The target is a protease inhibitor I42 family protein from Anaerolineae.

Target sequence: MKRTGLLFCLLLALAAVGCQSKAGQTILTEENNGQTITVAAGSEIVIKLEGNITTGYSWSVQDLDAQYLQQQGEEEYKSESDLIGAGGVSTFTFKAMQSGQTTLKMIYSRPFEKNTPPEKVFEISVDIQ

Starting antibody Fv, with VH and VL each numbered sequentially: VH: QVQLQESGPGLVAPSQSLSITCTVSGFSLTSNLVNWVRQPPGKGLEWLGMILSENLKAYNSALKSRLSISKDNSKSQVFLKMNSLHTDDTARYYCAREEDLGLRYWGQGTTVTVSS VL: DIVLTQSPASLSASVGETVTITCRASGNIENVLAWYQQKQGKSPQLLVYYADYLADGVPSRFSGSGSGTQYSLKINSLQPDDFGSYYCQHLLNGAGTFGGGTKLEIK

Predicted starting complex, target first:
Amino acid sequence: MKRTGLLFCLLLALAAVGCQSKAGQTILTEENNGQTITVAAGSEIVIKLEGNITTGYSWSVQDLDAQYLQQQGEEEYKSESDLIGAGGVSTFTFKAMQSGQTTLKMIYSRPFEKNTPPEKVFEISVDIQ
Amino acid sequence: QVQLQESGPGLVAPSQSLSITCTVSGFSLTSNLVNWVRQPPGKGLEWLGMILSENLKAYNSALKSRLSISKDNSKSQVFLKMNSLHTDDTARYYCAREEDLGLRYWGQGTTVTVSS
Amino acid sequence: DIVLTQSPASLSASVGETVTITCRASGNIENVLAWYQQKQGKSPQLLVYYADYLADGVPSRFSGSGSGTQYSLKINSLQPDDFGSYYCQHLLNGAGTFGGGTKLEIK
């Protein structure tokens, strides 16, 4: 029998329950660009992207399907040093709403420069289980 | 809607310090740049400085030694302090929110007179 | 530090005329230039940003142009409401500077 006793099975069952994706956070950076990310429904996806908002450039969400992903709160920007030109990190938080598959695309651009290719693109596929 | 409102002391003696509060609404201070600008009577606009965070500030180089900008995100307030006041510091003081490399939203300004 | 030289310092014109105000930068500012209108006793109002983008609600008779070190604000068909002071500004990387201003008086 795979189960070798009540205590051991409970520890394995608790470990299996503990290893299942419960509501939590998945933290992504630019290193995850182009990847497929698997998350549990009800969990949060936190995306940290480098930029410098004193240049007129900013990260924004270009494509989002609100049935599957909803942004939580506003973008947060944190400088990496006290030097103006050093830039910082923009943090966006999304909640995975329901099971399914979707994409998330974010662009780094000056919003007023229409028809100009974005300076950077962050795009992931999200598999919500 | 975006709003900014300055509140200051009105009259201040020379050599004392100036403190002005900018109260904002309709946007968060955590990811928006706020600038300070002043205008002496009958004269042009002078940029004083900006803040995004305690680690990201800049000041007018001619005034840097006398200026301090800070904020309290939970109170939606930005603070300007200027030390060692001179009568030449008499001006209308503005706070403004930066957007798209310009100052899109302005407060009404508050007049500060430096006089004995 | 960028220095902006604005000209003319003052200008008189009649309703219906077209006027141009210039702003010269001490170095290449790559179109990072804004224009403001200030009516007496009021806060400045953004007219133009990034050299030639018109701010929301600004009449189309206002236009900005220029590149490199030379920039202009043009006002076609002056209206009585257009008199006041005009300022250019360079604001980038947490550093700002204004031009000296142009006072526009309607004859």
């Amino acid at each position: 029998m795979k189960r070798t006793g009540l205590l051991f099975c409970l520890l394995l069952a608790l470990a299996a329950v503990g290893c299942q994706s419960k509501a939590g956070q998945t933290i992504l950076t630019e290193e995850n660009n182009g990847q497929t990310i698997t998350v549990a429904a009800g969990s949060e996806i936190v995306i940290k992207l480098e930029g410098n908002i004193t240049t007129g450039y900013s990260w924004s969400v270009q494509d989002l399907d609100a049935q599957y992903l909803q942004q939580q709160g506003e973008e947060e920007y944190k400088s990496e040093s006290d030097l103006i030109g050093a830039g910082g990190v923009s943090t966006f938080t999304f909640k995975a709403m329901q099971s399914g598959q979707t994409t998330l695309k974010m662009i780094y651009s000056r919003p007023f420069e229409k028809n100009t290719p974005p300076e950077k693109v962050f795009e992931i596929s999200v598999d919500i289980q | 809607q975006v709003q900014l409102q300055e509140s200051g002391p009105g009259l201040v003696a020379p050599s004392q310090s100036l403190s002005i509060t900018c109260t904002v609404s309709g946007f968060s201070l955590t990811s928006n740049l706020v600038n300070w600008v002043r205008q002496p009577p009958g004269k042009g606009l002078e940029w004083l400085g900006m803040i995004l965070s305690e680690n990201l500030k800049a000041y007018n180089s001619a005034l840097k030694s006398r200026l301090s900008i800070s904020k309290d995100n939970s109170k939606s307030q930005v603070f300007l302090k200027m030390n060692s006041l001179h009568t030449d510091d008499t001006a209308r003081y503005y706070c403004a929110r930066e957007e798209d490399l310009g100052l899109r939203y302005w407060g009404q300004g508050t007049t500060v007179t430096v006089s004995s | 530090d960028i220095v902006l030289t604005q000209s003319p310092a003052s200008l008189s014109a009649s309703v219906g005329e077209t006027v141009t105000i210039t702003c010269r930068a001490s170095g290449n500012i790559e179109n990072v230039l804004a224009w403001y209108q200030q009516k007496q006793g009021k806060s400045p109002q953004l007219l133009v940003y990034y050299a030639d983008y018109l701010a929301d609600g600004v009449p189309s008779r206002f236009s900005g142009s220029g590149s490199g070190t030379q920039y202009s604000l043009k006002i076609n068909s002056l209206q009585p409401d257009d008199f006041g002071s005009y300022y250019c500004q360079h604001l980038l990387n947490g550093a700002g500077t204004f031009g000296g201003g142009t006072k526009l008086e309607i004859k």

All structures and effects described here come from a prediction model, and real binding may differ.

The first mutant is VH D100W, in CDR-H3, where the aspartate rests against target F112. The modeled complex suggests that binding is about the same as for the starting design, which remains the baseline. The tryptophan covers target P111 as well as F112, and VL Y50 gains contact with target E113. An indole should suit proline and phenylalanine rings, but the extra contact brings no clear benefit here.

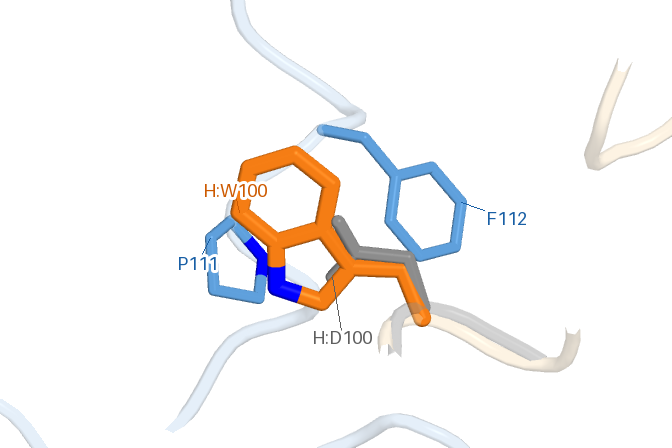
VH D100W beside target P111 and F112, with the old side chain gray, the new one orange and target residues blue. Throughout, dashed lines are the polar contacts of just the one model drawn; only those that persist from model to model count as bonds in the text.

Consider VH S28G, in CDR-H1, where the serine only grazes target E74. Predicted affinity rises, and this mutant becomes the baseline. The backbone of VH G28 hydrogen bonds to target E74. Nearby, VH T30 now hydrogen bonds to the backbone of target E75, touches E76 and pairs backbone to backbone with Y77. Glycine's small size and flexibility probably let the loop settle along this target strand.

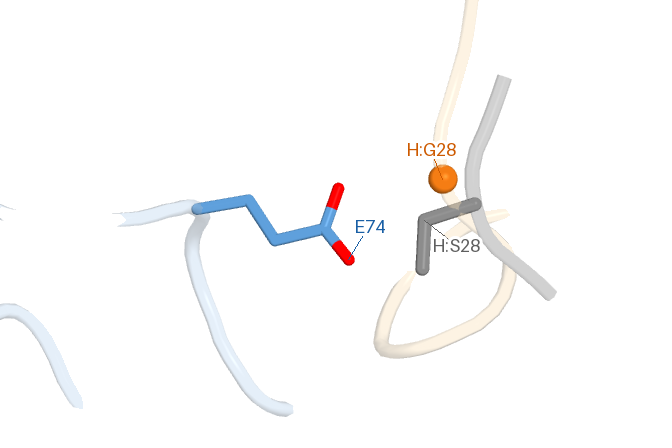
VH S28G near target E74.

Next come VH S31W and VH S53Y together. VH S31 lies against target E75 and hydrogen bonds to its backbone, while VH S53, in CDR-H2, hydrogen bonds to target S79. Predicted binding after these mutations is weaker, and the baseline stands. The model cannot place the mutant reliably, so its contacts are unknown. Large rings may not fit so close to the strand, though either mutation could be responsible.

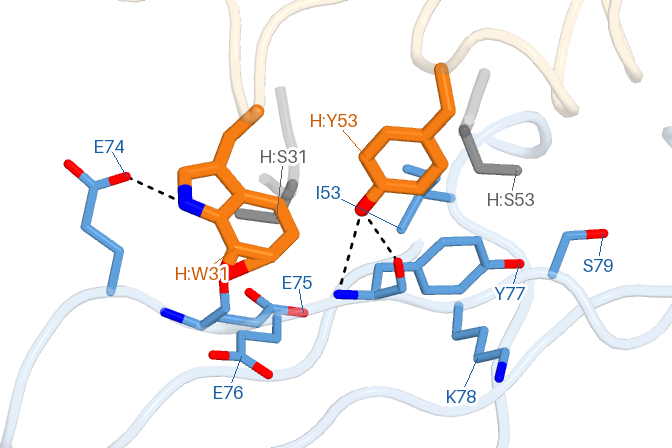
VH S31W and VH S53Y with target I53 and E74 through S79.

VH E98D shortens a CDR-H3 side chain that has no consistent contact with the target. The model suggests that this loosens binding relative to the baseline, so it is dropped. The aspartate makes no consistent contact either, yet VH G28 loses its bond to target E74, VH T30 leaves target E76, and VH L33 leaves target I53. The glutamate may support the neighboring loops, but the contacts do not show how.

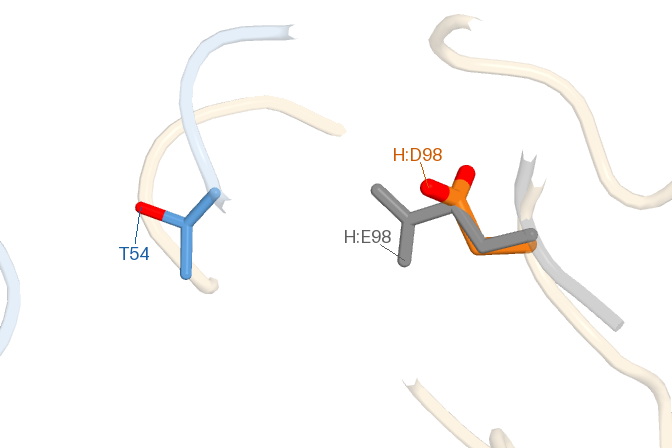
VH E98D with target T54.

Consider VH G28H, which replaces the glycine whose backbone bonds to target E74. Relative to the baseline, computed affinity is lower, and the glycine stays. The histidine touches target E74 and hydrogen bonds to it, but VH T30 loses its hold on target E75, E76 and Y77. The local gain seems to cost the loop its fit along the strand.

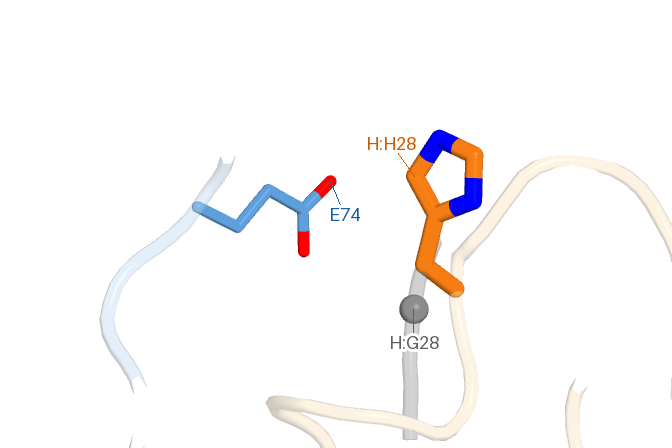
VH G28H beside target E74.

VH G28D puts an acid in place of that same glycine next to target E74. Binding is expected to be weaker than the baseline's, and the mutation is discarded. The aspartate brings its negative charge close to target E74, and the same VH T30 contacts disappear. Repulsion probably contributes, but serine and histidine also lack those contacts, suggesting that a side chain here is itself the obstacle.

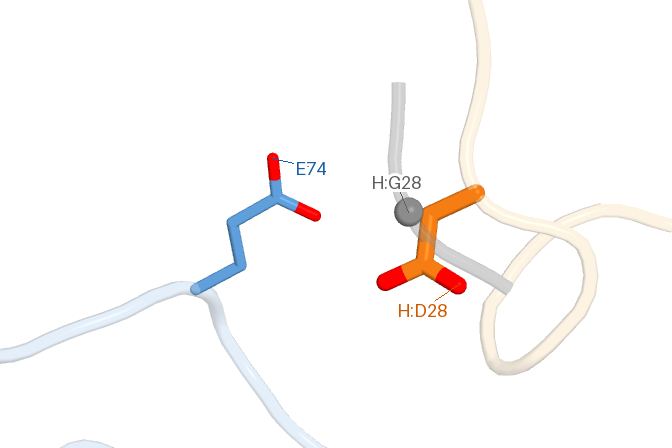
VH G28D beside target E74.

The next mutant pairs VH L33A with VL G94L. VH L33 sits against target I53 and T54, and VL G94, in CDR-L3, brushes target T54 and I84. The prediction is that the pair loosens binding greatly, so the baseline is kept. No dependable bound arrangement emerges. Alanine may give up useful nonpolar contact and leucine may crowd a tight spot, but their effects cannot be separated.

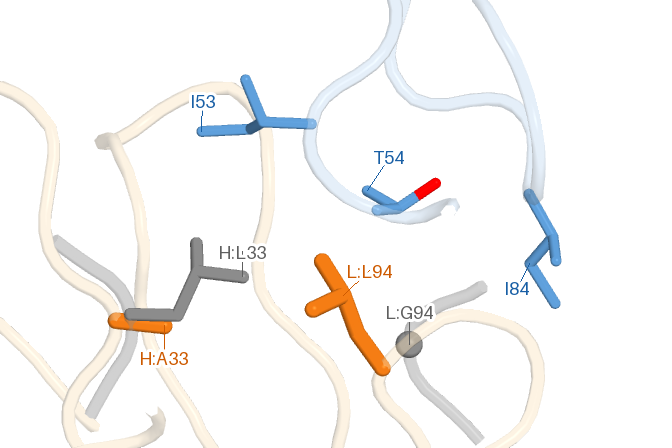
VL G94L and VH L33A with target I53, T54 and I84.

Consider VH S53G combined with VH D100W. The serine hydrogen bonds to target S79, and the aspartate touches target F112. Predicted affinity is far higher than the baseline's, and both mutations are carried forward. VH W100 again spans target P111 and F112, while VH G53 makes only a glancing contact with target Y77. Its neighbors gain more: VH E54 pairs backbone to backbone with target Y77 and lies against K78, and VH N55 hydrogen bonds to the backbone of target S79. Glycine plausibly lets CDR-H2 approach the strand. VH D100W alone was neutral on an earlier baseline, but VH S53G is not tested alone, so the gain belongs to the pair.

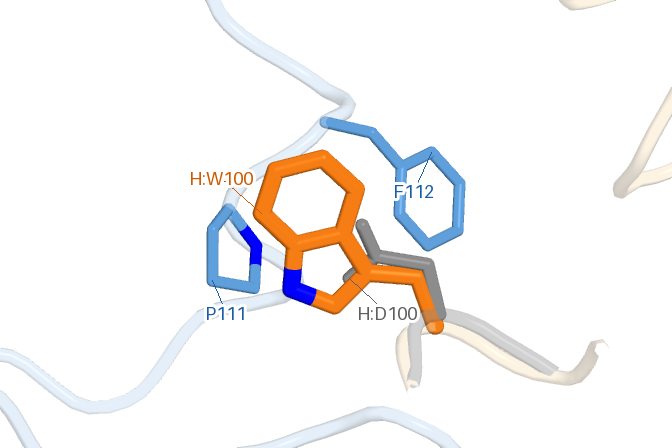
VH D100W against target P111 and F112.

VH L56Y changes a CDR-H2 leucine that contacts target S79 and I84. Modeled binding after the mutation is stronger, making this the new baseline. The tyrosine keeps both partners, reaches target T54 and hydrogen bonds to the backbone of target G85. VL N93 also comes against target G85. A broad ring with a polar tip seems well suited to a site that offers both nonpolar surface and exposed backbone.

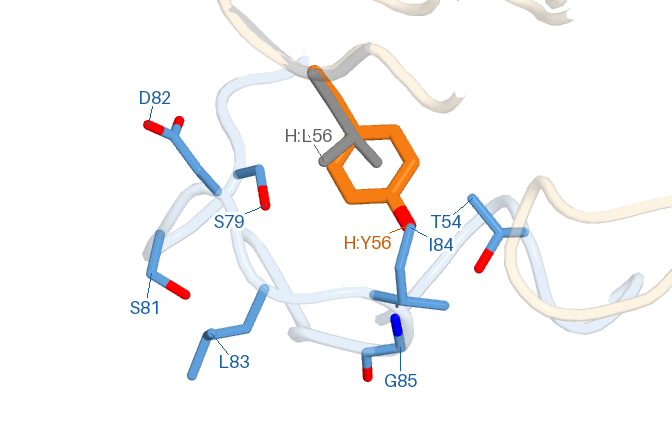
VH L56Y among target T54, S79 and S81 through G85.

VH G53F is tried with VL Y50I. The glycine skims target Y77, while the tyrosine, in CDR-L2, lies against target R110 and F112 and hydrogen bonds to R110. The model suggests much looser binding, and neither mutation is kept. The mutant's position on the target is too uncertain to assign contacts. Phenylalanine may push CDR-H2 off the strand, echoing the earlier mutant with tyrosine there, and isoleucine cannot supply the side-chain hydrogen bond to target R110. Either or both could matter.

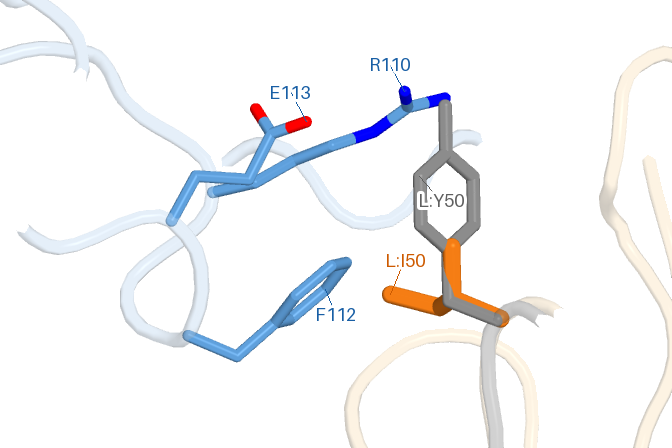
VL Y50I, laid onto the baseline's pose, with target R110, F112 and E113.

Consider VH L29N with VH E54L. The leucine has only marginal contact with target E74, and the glutamate pairs with the backbone of target Y77 and touches K78. Computed affinity falls far below that of the baseline, which is retained. VH N29 grazes target E74 and E75, and VH L54 keeps the backbone bond but leaves target K78. VH N55 picks up that lysine and VL N93 bonds to target G85, but VH G28 and T30 lose their contacts with target E74, E75 and E76. Losing a leucine that supports CDR-H1, or an acid near the lysine, could explain the drop.

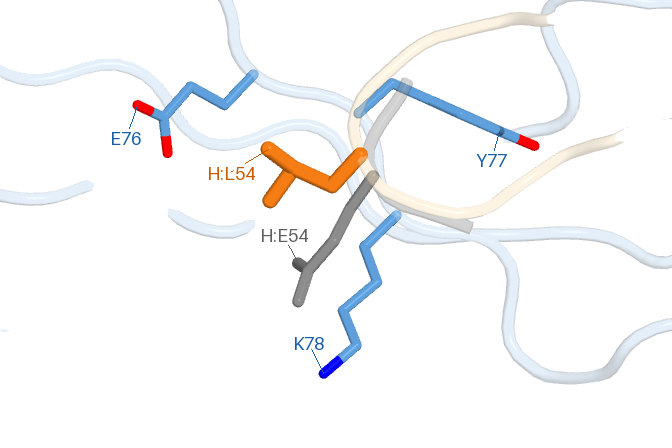
VH E54L beside target E76, Y77 and K78.

VH Y56N and VL Y53I replace two tyrosines. The first contacts target T54, S79, I84 and G85, and the second leans on target F112. Predicted binding is much weaker, so the baseline holds. VL I53 still touches target F112, but VH N56 retains only target S79, and VH E54 and N55 lose their backbone bonds to the strand. New contacts, including VH A58 with target I84 and VL Y50 with target E113, evidently do not compensate.

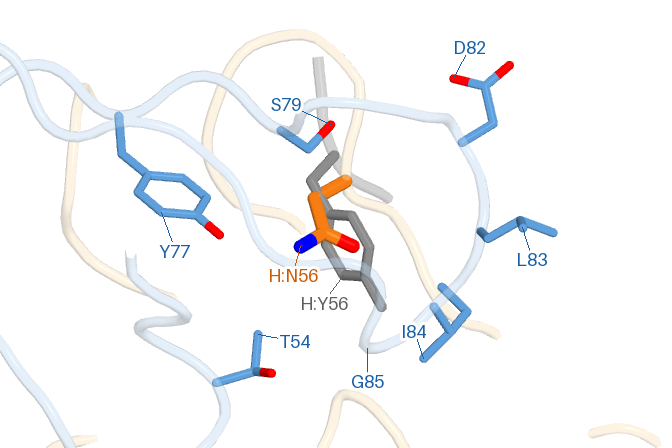
VH Y56N with target T54, Y77, S79 and D82 through G85.

VH Y56N is then made alone, removing the ring that bridges target T54, S79, I84 and G85. The modeled complex suggests that this too loosens binding greatly, and the tyrosine stays. The asparagine hydrogen bonds to target S79 and touches I84, but reaches neither T54 nor G85. Other contacts shift, with VH L52 and VL N93 gaining interactions at target T54 and VL L92 leaving target T55. This mutation is enough for a large predicted loss. The order of tyrosine, leucine, then asparagine suggests that the site rewards size and nonpolar surface.

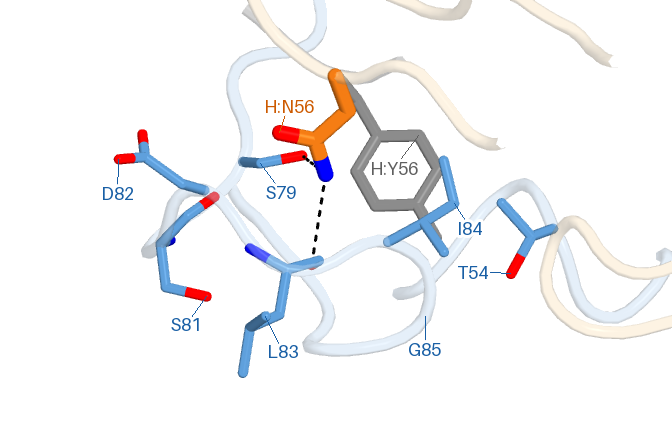
VH Y56N among target T54, S79 and S81 through G85.

Consider VH G28D with VH S31N. The glycine bonds to target E74, and the serine both touches target E75 and bonds to its backbone. Relative to the baseline, expected affinity is far lower, and both are set aside. VH N31 keeps the hydrogen bond but not the close contact. VH D28 again brings like charges together at target E74, and VH T30 again lets go of the strand. This resembles VH G28D alone, but the baseline has since changed, so the larger drop cannot be pinned on VH S31N.

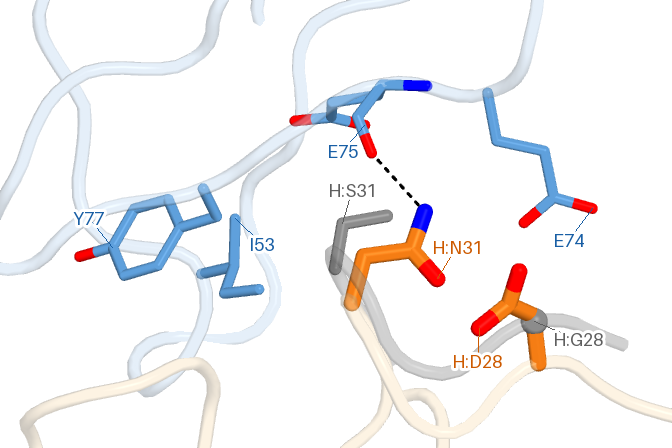
VH S31N and VH G28D with target I53, E74, E75 and Y77.

Another mutant combines VH E54Q and VL Y50N. The glutamate meets target Y77 and K78, and the tyrosine meets target R110 and F112. Binding is computed to be weaker, leaving the baseline in place. Glutamine preserves the glutamate's contacts, though VH N55 rests on target S79 no longer. VL N50 keeps target F112 but loses R110 entirely. That loss is a plausible cause, as is the missing negative charge near target K78.

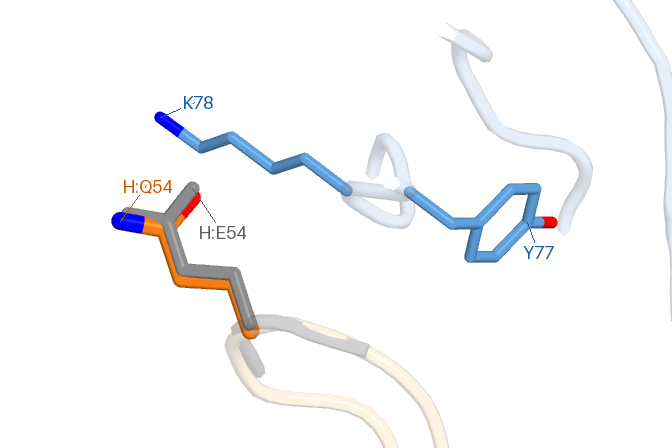
VH E54Q beside target Y77 and K78.

VH E54I is paired with VL N93T. The glutamate lies along target Y77 and K78, while the asparagine pairs backbone to backbone with target T54 and touches G85. The model suggests that these mutations loosen binding, and they are not adopted. VH I54 keeps the glutamate's contacts and adds contact with target Y77. VL T93 still touches target G85 but loses the bond to T54, and VL L92 slips off target T55. The branched threonine may distort CDR-L3, although the acid at VH 54 is again missing too.

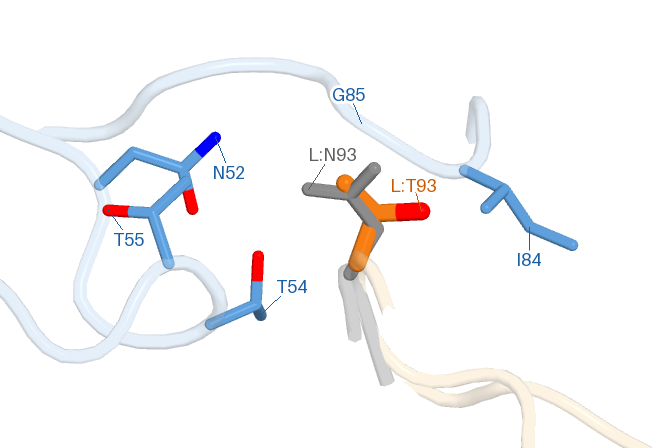
VL N93T with target N52, T54, T55, I84 and G85.

The best design carries VH S28G, S53G, L56Y and D100W. It is predicted to bind far more strongly than the start, with a confidently modeled interface.

Final sequence: VH: QVQLQESGPGLVAPSQSLSITCTVSGFGLTSNLVNWVRQPPGKGLEWLGMILGENYKAYNSALKSRLSISKDNSKSQVFLKMNSLHTDDTARYYCAREEWLGLRYWGQGTTVTVSS VL: DIVLTQSPASLSASVGETVTITCRASGNIENVLAWYQQKQGKSPQLLVYYADYLADGVPSRFSGSGSGTQYSLKINSLQPDDFGSYYCQHLLNGAGTFGGGTKLEIK

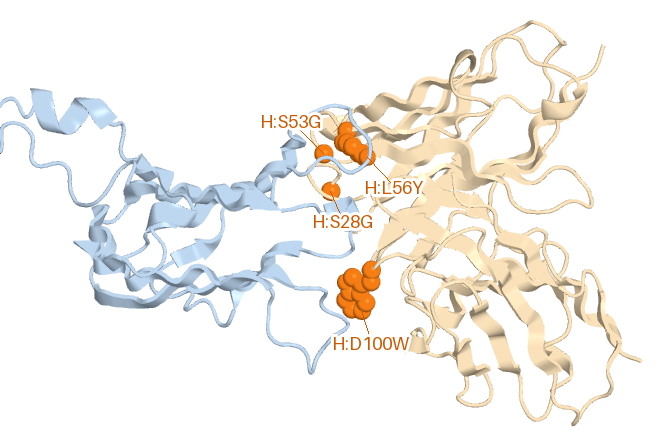
The final complex, with the target pale blue, the binder pale orange and side chains that differ from the start as orange spheres.

Against this target, the predictions favor close backbone contact along target E74 to S79. VH T30, S31, E54 and N55 supply hydrogen bonds there, apparently helped by glycines at VH 28 and 53. They also favor a large ring with a polar tip at VH 56, bridging target T54, S79, I84 and G85. Leucines at VH 33, 52 and 101 and VL 92 cover target I53 to G56, where VL N93 adds a backbone bond. Around target R110 to F112, the best design uses the aromatic VL Y49, Y50 and Y53 and VH W100, although the tryptophan shows no benefit alone.

The clearest things to avoid are a side chain at VH 28, particularly an acid facing target E74, a small polar residue at VH 56, and shortening VH E98. On weaker evidence from paired mutations, the predictions also favor keeping VH 31 and 53 and VL 94 small, and retaining the leucines at VH 29 and 33, the acid at VH 54, the tyrosine at VL 50 and the asparagine at VL 93.